# Recognition of a helical surface by a nanobody

A helical surface that mixes hydrophobic side chains with serines and charged groups poses a double problem: a binder must cover the nonpolar parts without stranding polar groups away from water. Here the surface belongs to a DUF2384 domain-containing protein from Pseudoalteromonas, and the binder is a nanobody.

Target sequence: MTRSNVNLESTESALVALKAFFSIMTQWRVSEEEQRILLGNPTNEVFETWKCGEATSLEKDVFMRISYVIGIYKNLMTLFPKQNQANEWLHKPNKAFDGSTALGLMLLGQTVHLREVRRYLDAQL

Starting nanobody: QVQLVESGGGLVQAGGSLRLSCAASGFTDNFNVMRWYRQAPGKEREWVAAIESLFGYTYYADSVKGRFTISRDNAKNTVYLQMNSLKPEDTAVYYCNVYIFGGGEGPENYWGQGTQVTVSA

Folding the sequences together gives this model.
Amino acid sequence: MTRSNVNLESTESALVALKAFFSIMTQWRVSEEEQRILLGNPTNEVFETWKCGEATSLEKDVFMRISYVIGIYKNLMTLFPKQNQANEWLHKPNKAFDGSTALGLMLLGQTVHLREVRRYLDAQL
Amino acid sequence: QVQLVESGGGLVQAGGSLRLSCAASGFTDNFNVMRWYRQAPGKEREWVAAIESLFGYTYYADSVKGRFTISRDNAKNTVYLQMNSLKPEDTAVYYCNVYIFGGGEGPENYWGQGTQVTVSA
């Protein structure tokens, strides 16, 4: 087994990443069903484990998804003077997404969809 | 190139205080977790405290809760460890660490060189 120090760091990193993710979900008012999609569709049992702070590790894809979500959040905080405007942006129809919402694009369920929203916001900075 | 430089270590009597600093440079505006570890002679390195870059949430090992405080000055890109009520068992080399989450590139761990803290009875 090659998981000595890496496992301990993975556990702490998983807990830190998930706490940041769920804090964002509360601010954005994203439903739990939608949150599961953003995280790569874990089973309901696994998702509840993550919410309760009992995750021991996360797959790389889940870390990447969370990283994109955090990046989107940070870009919105930079672009909007008020936090409520930043938090509501993803729920608003947007011409850049053919009239759909950014959240709607994110909910298509692939990591590339999170990256597309992140890249769009990067370009607005 | 990511660089972490610790400072503020020294010799202090039991019950005293020290403040460690970790000056960080060379990483992007990605989500990151800055951490303190320590290693006493003949022991394995152990985690002490962490602070994350988005909301500023802090985390502590049980052995230091209530005595140590981690904080971050974003303008200086510097993390601090305020160590109060020091005990001889806190004697160790203290290391700064950062775990950086990449947006498409793999995350990385980086370590500082360490600073010695010695607590005399």

All structures and binding effects are model predictions, and experiments might show otherwise. Numbering runs sequentially along each chain rather than by an antibody scheme. Every replacement is in the binder, and each mutant is compared with the parent sequence, the best design so far, which changes only when a mutant is favored.

## The loops and their helical partners

The first mutant has asparagine in place of Asp29, tyrosine in place of Phe101 and serine in place of Gly103. Asp29 makes a backbone hydrogen bond to target Lys74, Phe101 rests on target Ala17 and Phe63, and Gly103 grazes target Ser67 and Tyr68. Predicted binding is weaker. The hydrogen bond survives, but Tyr101 loses Phe63 and Ser103 has no stable partner. A hydroxyl may suit the nonpolar patch poorly.

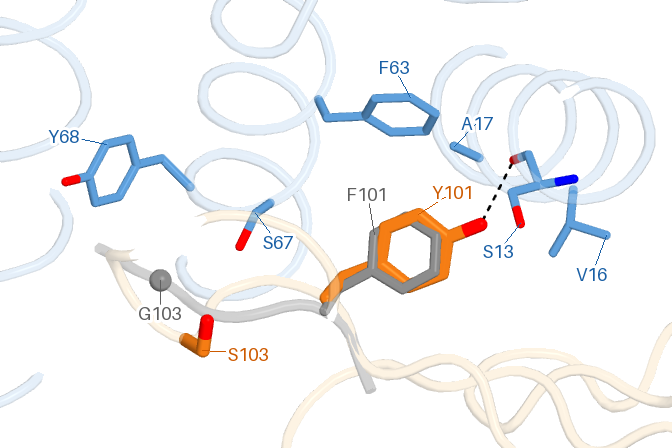
Tyrosine replaces Phe101 and serine Gly103 near target Ala17, Phe63 and Ser67, with old side chains gray, new ones orange and target residues blue. Each close-up shows one of several predicted models, with close polar atoms joined by dashes; the text follows the consensus of the predictions, so the two can differ.

Next come asparagine in place of Phe55, which covers target Ala20, Ser23, Ile24 and Tyr73, and alanine in place of Gly104, which brushes target Met64 and Tyr68. The predicted effect is about neutral. Both new residues make only glancing contact, but the nanobody shifts and its Phe31 reaches target Tyr73 and Lys74, perhaps compensating.

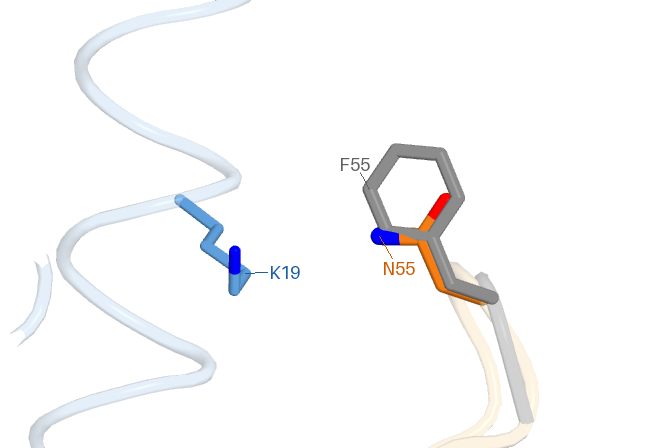
Asparagine replaces Phe55 near target Lys19, with the parent overlaid on the new pose.

Valine in place of Glu52, a neighbor of target Val16, is paired with methionine in place of the lightly engaged Gly104. The calculation disfavors the pair. Val52 keeps Val16, while Met104 reaches target Tyr68, Arg115, Arg118 and Arg119. The binder moves, however, parting its Trp47 from target Glu12 and its Leu54 from target Tyr73, losses that may outweigh the gains.

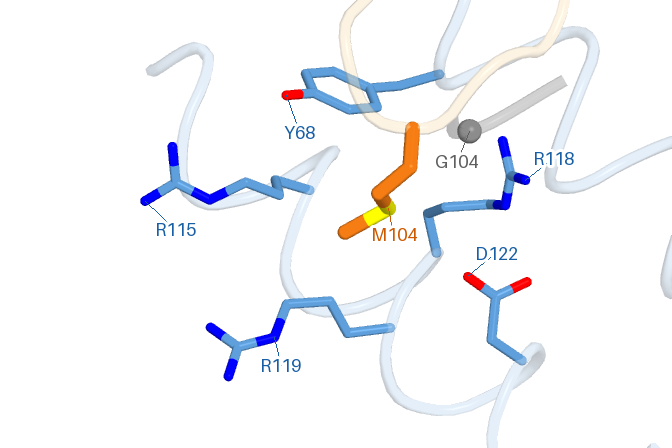
Methionine replaces Gly104 near target Tyr68, Arg115, Arg118 and Arg119, with the parent overlaid on the new pose.

## Around target Lys19 and Ser13

Binder Tyr57 and Tyr59 both lie against target Lys19; the former also hydrogen-bonds to target Ser23, and the latter covers target Val16. With valine in place of Tyr57 and lysine in place of Tyr59, the nanobody is less likely to bind, by the model. Val57 retains only Lys19, and Lys59 turns to target Leu15. Lost aromatic surface and a like charge near Lys19 are plausible causes.

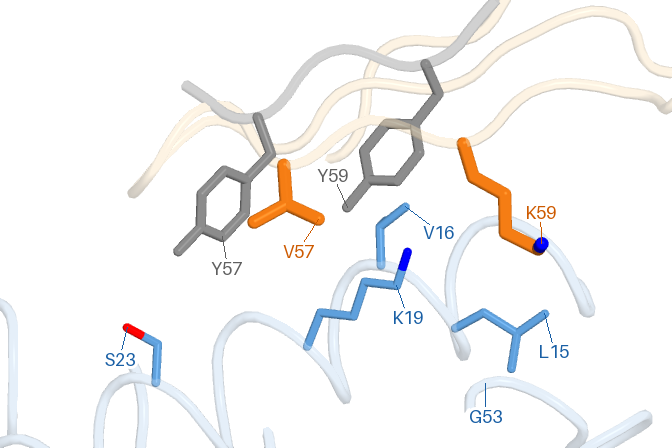
Valine replaces Tyr57 and lysine Tyr59 near target Leu15, Val16, Lys19 and Ser23.

Another mutant has aspartate in place of Phe55 and glycine in place of Tyr57, removing both rings beside target Ser23, plus arginine in place of Tyr99, which skims target Ser13. Predicted binding is little changed. Gly57 disengages and Arg99 stays marginal, but a salt bridge from Asp55 to target Lys19 may offset the losses, as may a shift that brings binder Phe31 onto target Ile24, Tyr73 and Lys74.

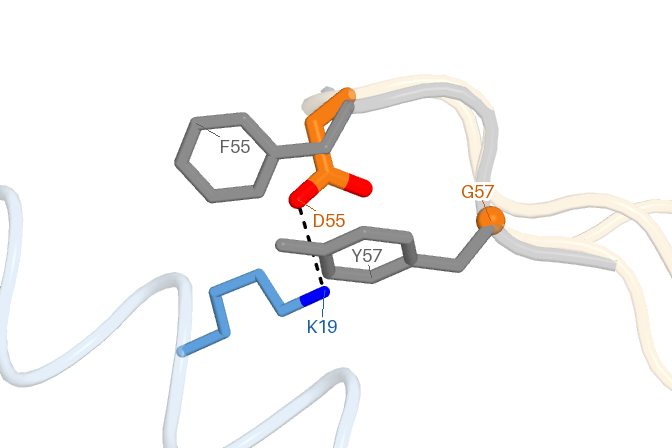
Aspartate replaces Phe55 and glycine Tyr57 near target Lys19, with the parent overlaid on the new pose.

Arginine in place of Tyr99 recurs with glycine in place of Asn30, a loose neighbor of target Lys74 and Arg118. The calculation shows no clear preference. Arg99 hydrogen-bonds to target Ser13 while binder Phe101 leaves target Ala17, possibly an even trade.

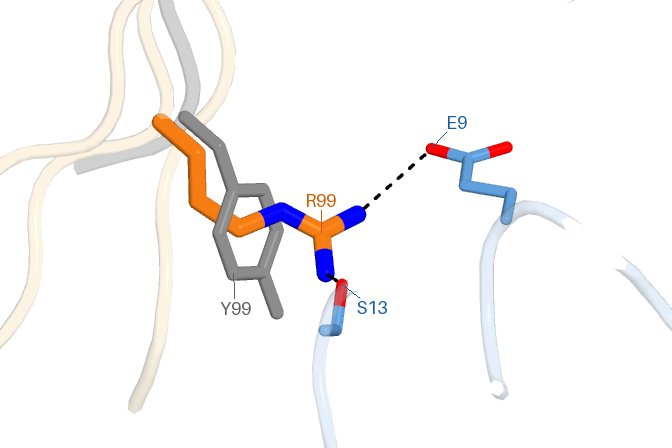
Arginine replaces Tyr99 near target Glu9 and Ser13.

## The nonpolar center and its rim

Binder Phe31 sits on target Ala20 and Ile70, and Phe101 on target Ala17 and Phe63. With leucine in place of Phe31 and arginine in place of Phe101, predicted binding is far weaker. No reliable pose emerges. Shrinking one hydrophobic group while charging another probably spoils the fit, though their effects cannot be separated.

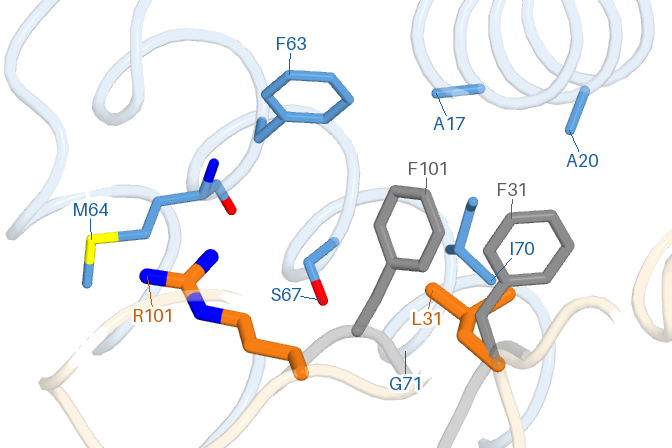
Leucine replaces Phe31 and arginine Phe101, overlaid on the parent's pose near target Ala17, Ala20, Phe63 and Ile70.

Asparagine in place of Asp29 and phenylalanine in place of Tyr57 alter the hydrogen-bond partners of target Lys74 and Ser23, respectively. The predicted effect is negligible. Asn29 keeps the backbone bond, Phe57 lies against target Lys19 and Ser23, and binder Tyr37 gains a hydrogen bond to target Glu12. The Tyr57 hydroxyl appears dispensable here.

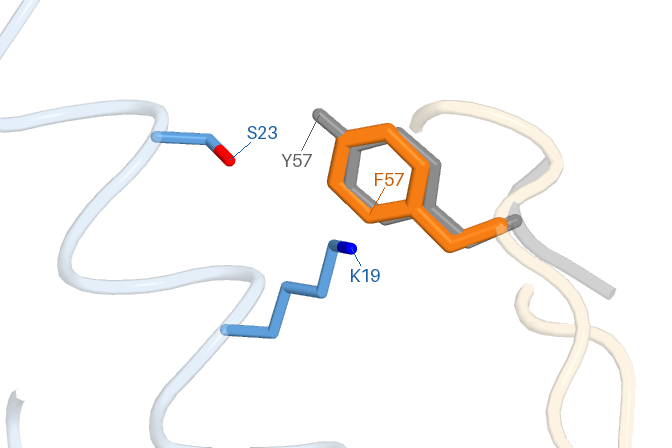
Phenylalanine replaces Tyr57 near target Lys19 and Ser23.

Those same two replacements are then combined with arginine in place of Tyr99, at the edge of target Ser13. This mutant is strongly disfavored by the calculation and cannot be placed with confidence. Only Arg99 distinguishes it from the preceding mutant, yet that residue is tolerated in other combinations. The effects seem not to add, and the contacts do not explain why.

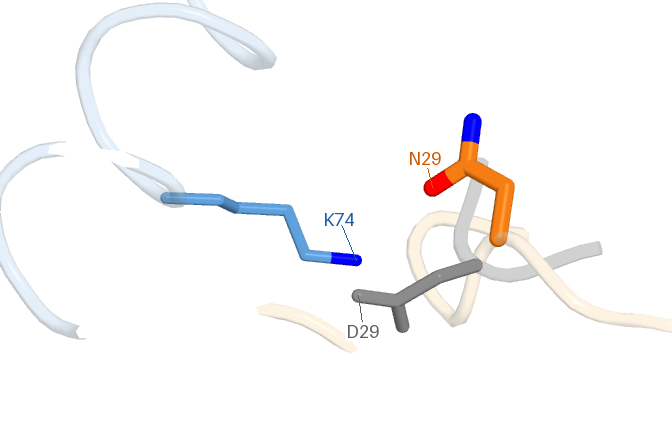
Asparagine replaces Asp29, overlaid on the parent's pose near target Lys74.

Lysine in place of Asn30 and isoleucine in place of Gly103 enlarge residues that lightly touch target Lys74 and Tyr68, respectively. By the model, binding is about as likely as before. Lys30 remains peripheral, and Ile103 settles on Tyr68, apparently to little benefit.

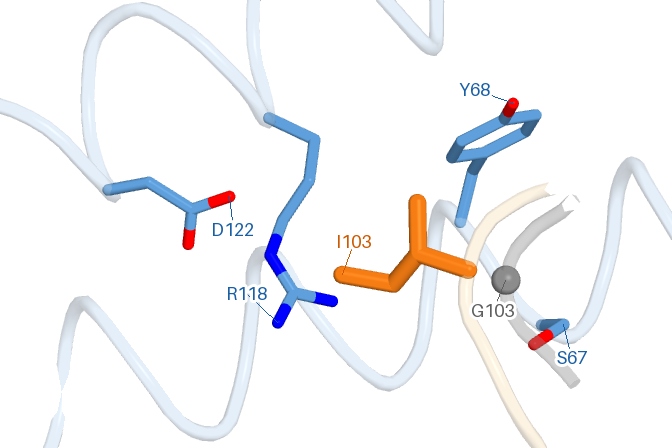
Isoleucine replaces Gly103 near target Ser67 and Tyr68.

The next mutant carries tryptophan in place of both Asp29 and Leu54, and arginine in place of Ala50. Asp29 bonds to target Lys74, Leu54 nestles among target Ile24, Tyr73 and Lys74, and Ala50 just reaches target Glu12. The predicted effect is strongly negative. No trustworthy pose is found, so crowding by the larger side chains is only a conjecture.

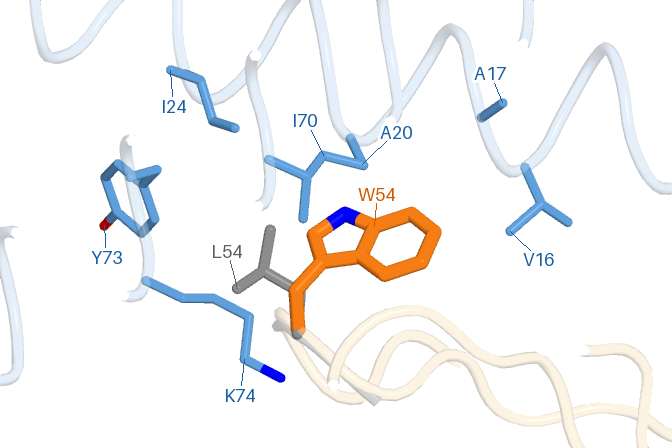
Tryptophan replaces Leu54, overlaid on the parent's pose near target Ile24, Tyr73 and Lys74.

## Around target Val16

Isoleucine in place of Val33 and aspartate in place of Tyr59 change residues that cover target Val16. They come with valine in place of Phe55, the ring against target Ile24 and Tyr73. Binding is much less likely, by the model. Ile33 adds target Ser13, but Val55 scarcely reaches target Ser23 and Asp59 moves to target Leu15. The pose changes, breaking binder Arg35's salt bridge to target Glu12 and binder Tyr57's bond to Ser23. Together these losses probably explain the drop.

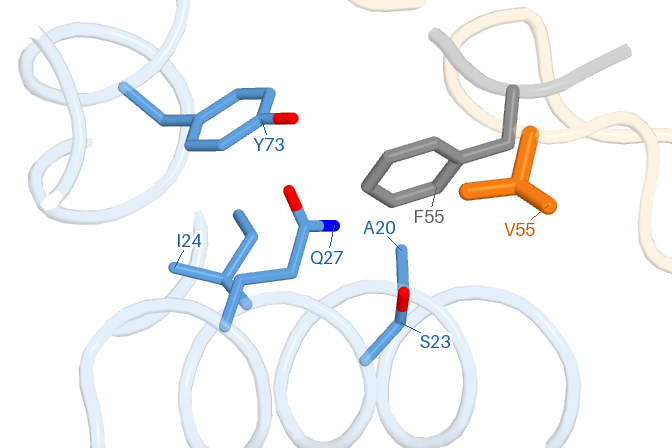
Valine replaces Phe55 near target Ala20, Ser23, Ile24 and Tyr73.

Isoleucine in place of Val33, on target Val16, is also tried with proline in place of Gly102, which has no lasting contact. Predicted binding is stronger, and both enter the parent sequence. Ile33 stays on Val16, and Pro102 grazes target Met64 and Ser67. The contacts change little; fuller packing or a stiffer CDR3 could be responsible.

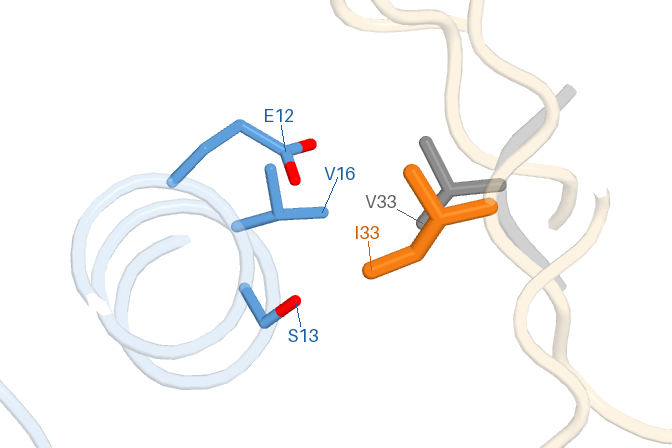
Isoleucine replaces Val33 near target Glu12, Ser13 and Val16.

## CDR3 and target Phe63

Binder Phe101 now touches target Ala17, Phe63 and Ser67, with a backbone hydrogen bond to the serine. Leucine in place of Phe101 comes with aspartate in place of Asn109, which brushes target Glu9, and valine in place of the unengaged Tyr110. The calculation favors this mutant, and all three are carried forward. Leu101 fits against target Phe63, Ile66 and Ser67, and binder Pro102 gains target Lys60 and Phe63. Since Asp109 and Val110 make little or no contact, repacking around the leucine is a likely, though unisolated, cause.

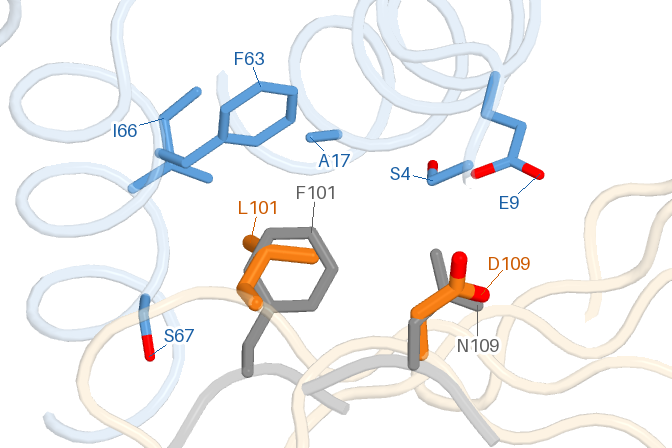
Leucine replaces Phe101 and aspartate Asn109 near target Ser4, Glu9, Phe63, Ile66 and Ser67.

Methionine in place of Phe55 and asparagine in place of Leu101 alter the groups covering target Ile24 and Phe63, respectively, alongside glutamate in place of Asp109, which skims target Ser4. Predicted binding is far weaker, and the pose is unresolved. Position 55 tolerates even polar residues in earlier mutants, so suspicion falls on the amide at 101.

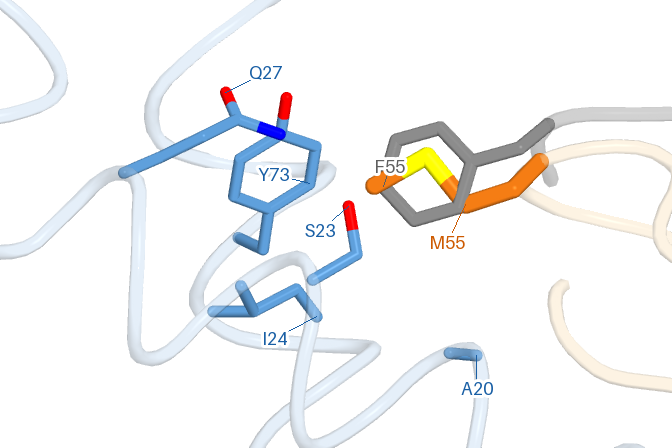
Methionine replaces Phe55 near target Ala20, Ser23, Ile24 and Tyr73.

In the parent sequence, Arg35 now hydrogen-bonds to target Ser13, and Tyr99 leans on the same serine. With lysine in place of Arg35 and phenylalanine in place of Tyr99, the predicted effect is positive, and both are kept. Lys35 bonds to Ser13 and the backbone of target Glu9, while Phe99 spans target Ser13 and Phe63. As the nanobody resettles, its Asn30 bonds to target Ser67 and takes over target Lys74 from binder Asp29. Better polar pairing and aromatic packing may both contribute.

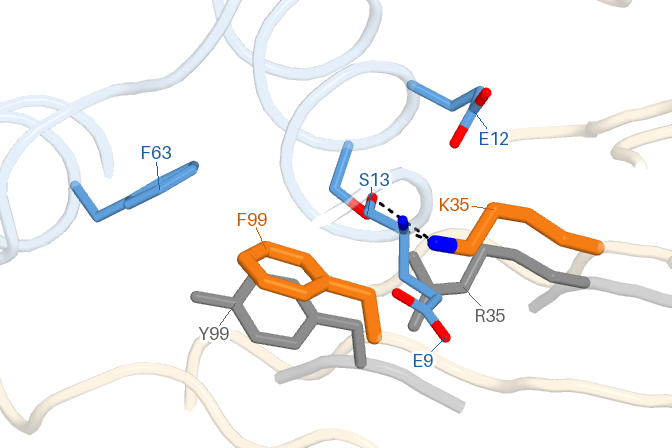
Lysine replaces Arg35 and phenylalanine Tyr99 near target Glu9, Ser13 and Phe63.

Glycine in place of Leu101, which rests on target Phe63 and Ser67, accompanies arginine in place of Gly106, a slight contact of target Lys60 and Met64. The calculation heavily disfavors them. Neither new residue holds a partner, the pose moves, and binder Asn30 loses its bonds to target Ser67 and Lys74. Removing the leucine probably unseats the loop.

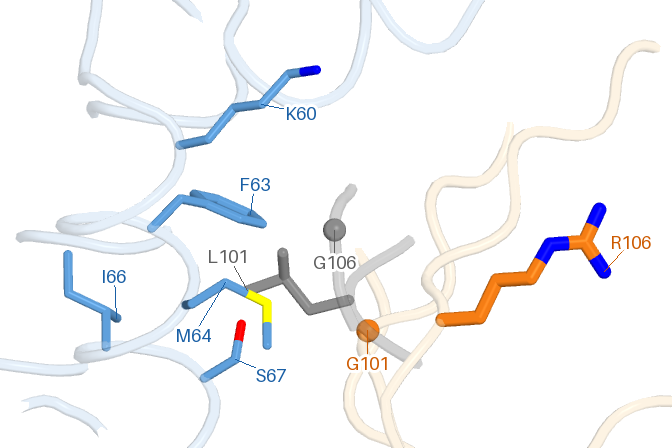
Glycine replaces Leu101 and arginine Gly106 near target Lys60, Phe63, Met64 and Ser67.

## The whole interface

The best design carries Ile33, Lys35, Phe99, Leu101, Pro102, Asp109 and Val110. Its predicted binding is far stronger than the starting nanobody's, and its interface is confidently modelled.

Final nanobody: QVQLVESGGGLVQAGGSLRLSCAASGFTDNFNIMKWYRQAPGKEREWVAAIESLFGYTYYADSVKGRFTISRDNAKNTVYLQMNSLKPEDTAVYYCNVFILPGGEGPEDVWGQGTQVTVSA

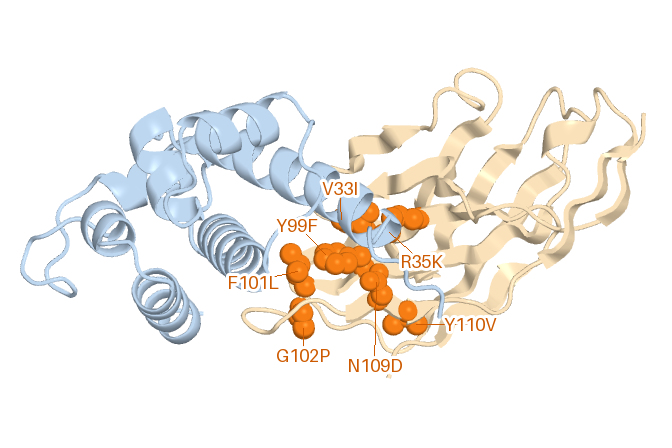
The final complex has the target in pale blue, the binder in pale orange and side chains that differ from the start as orange spheres.

The predictions favor a hydrophobic center: binder Phe31 on target Ala17, Ala20 and Ile70, Leu54 against target Ile24 and Tyr73, and branched Ile33 and aromatic Tyr59 over target Val16. At target Phe63 they favor the binder's nonpolar Phe99 and Leu101, followed by Pro102. Polar groups secure the rim, with binder Asn30 bonding to target Ser67 and Lys74, Lys35 to target Glu9 and Ser13, and framework Tyr37 and Arg45 to target Glu12 and Glu9.

The binder's rings at 55 and 57 cover target Ser23 but appear exchangeable when other contacts compensate. Every mutant with a polar residue or glycine at 101, or a charge at 59, is disfavored, as is added bulk at 29, 50 and 54 together. These replacements come in groups, so the predictions favor combinations more firmly than any single residue, and even replacements tolerated separately can be disfavored when joined.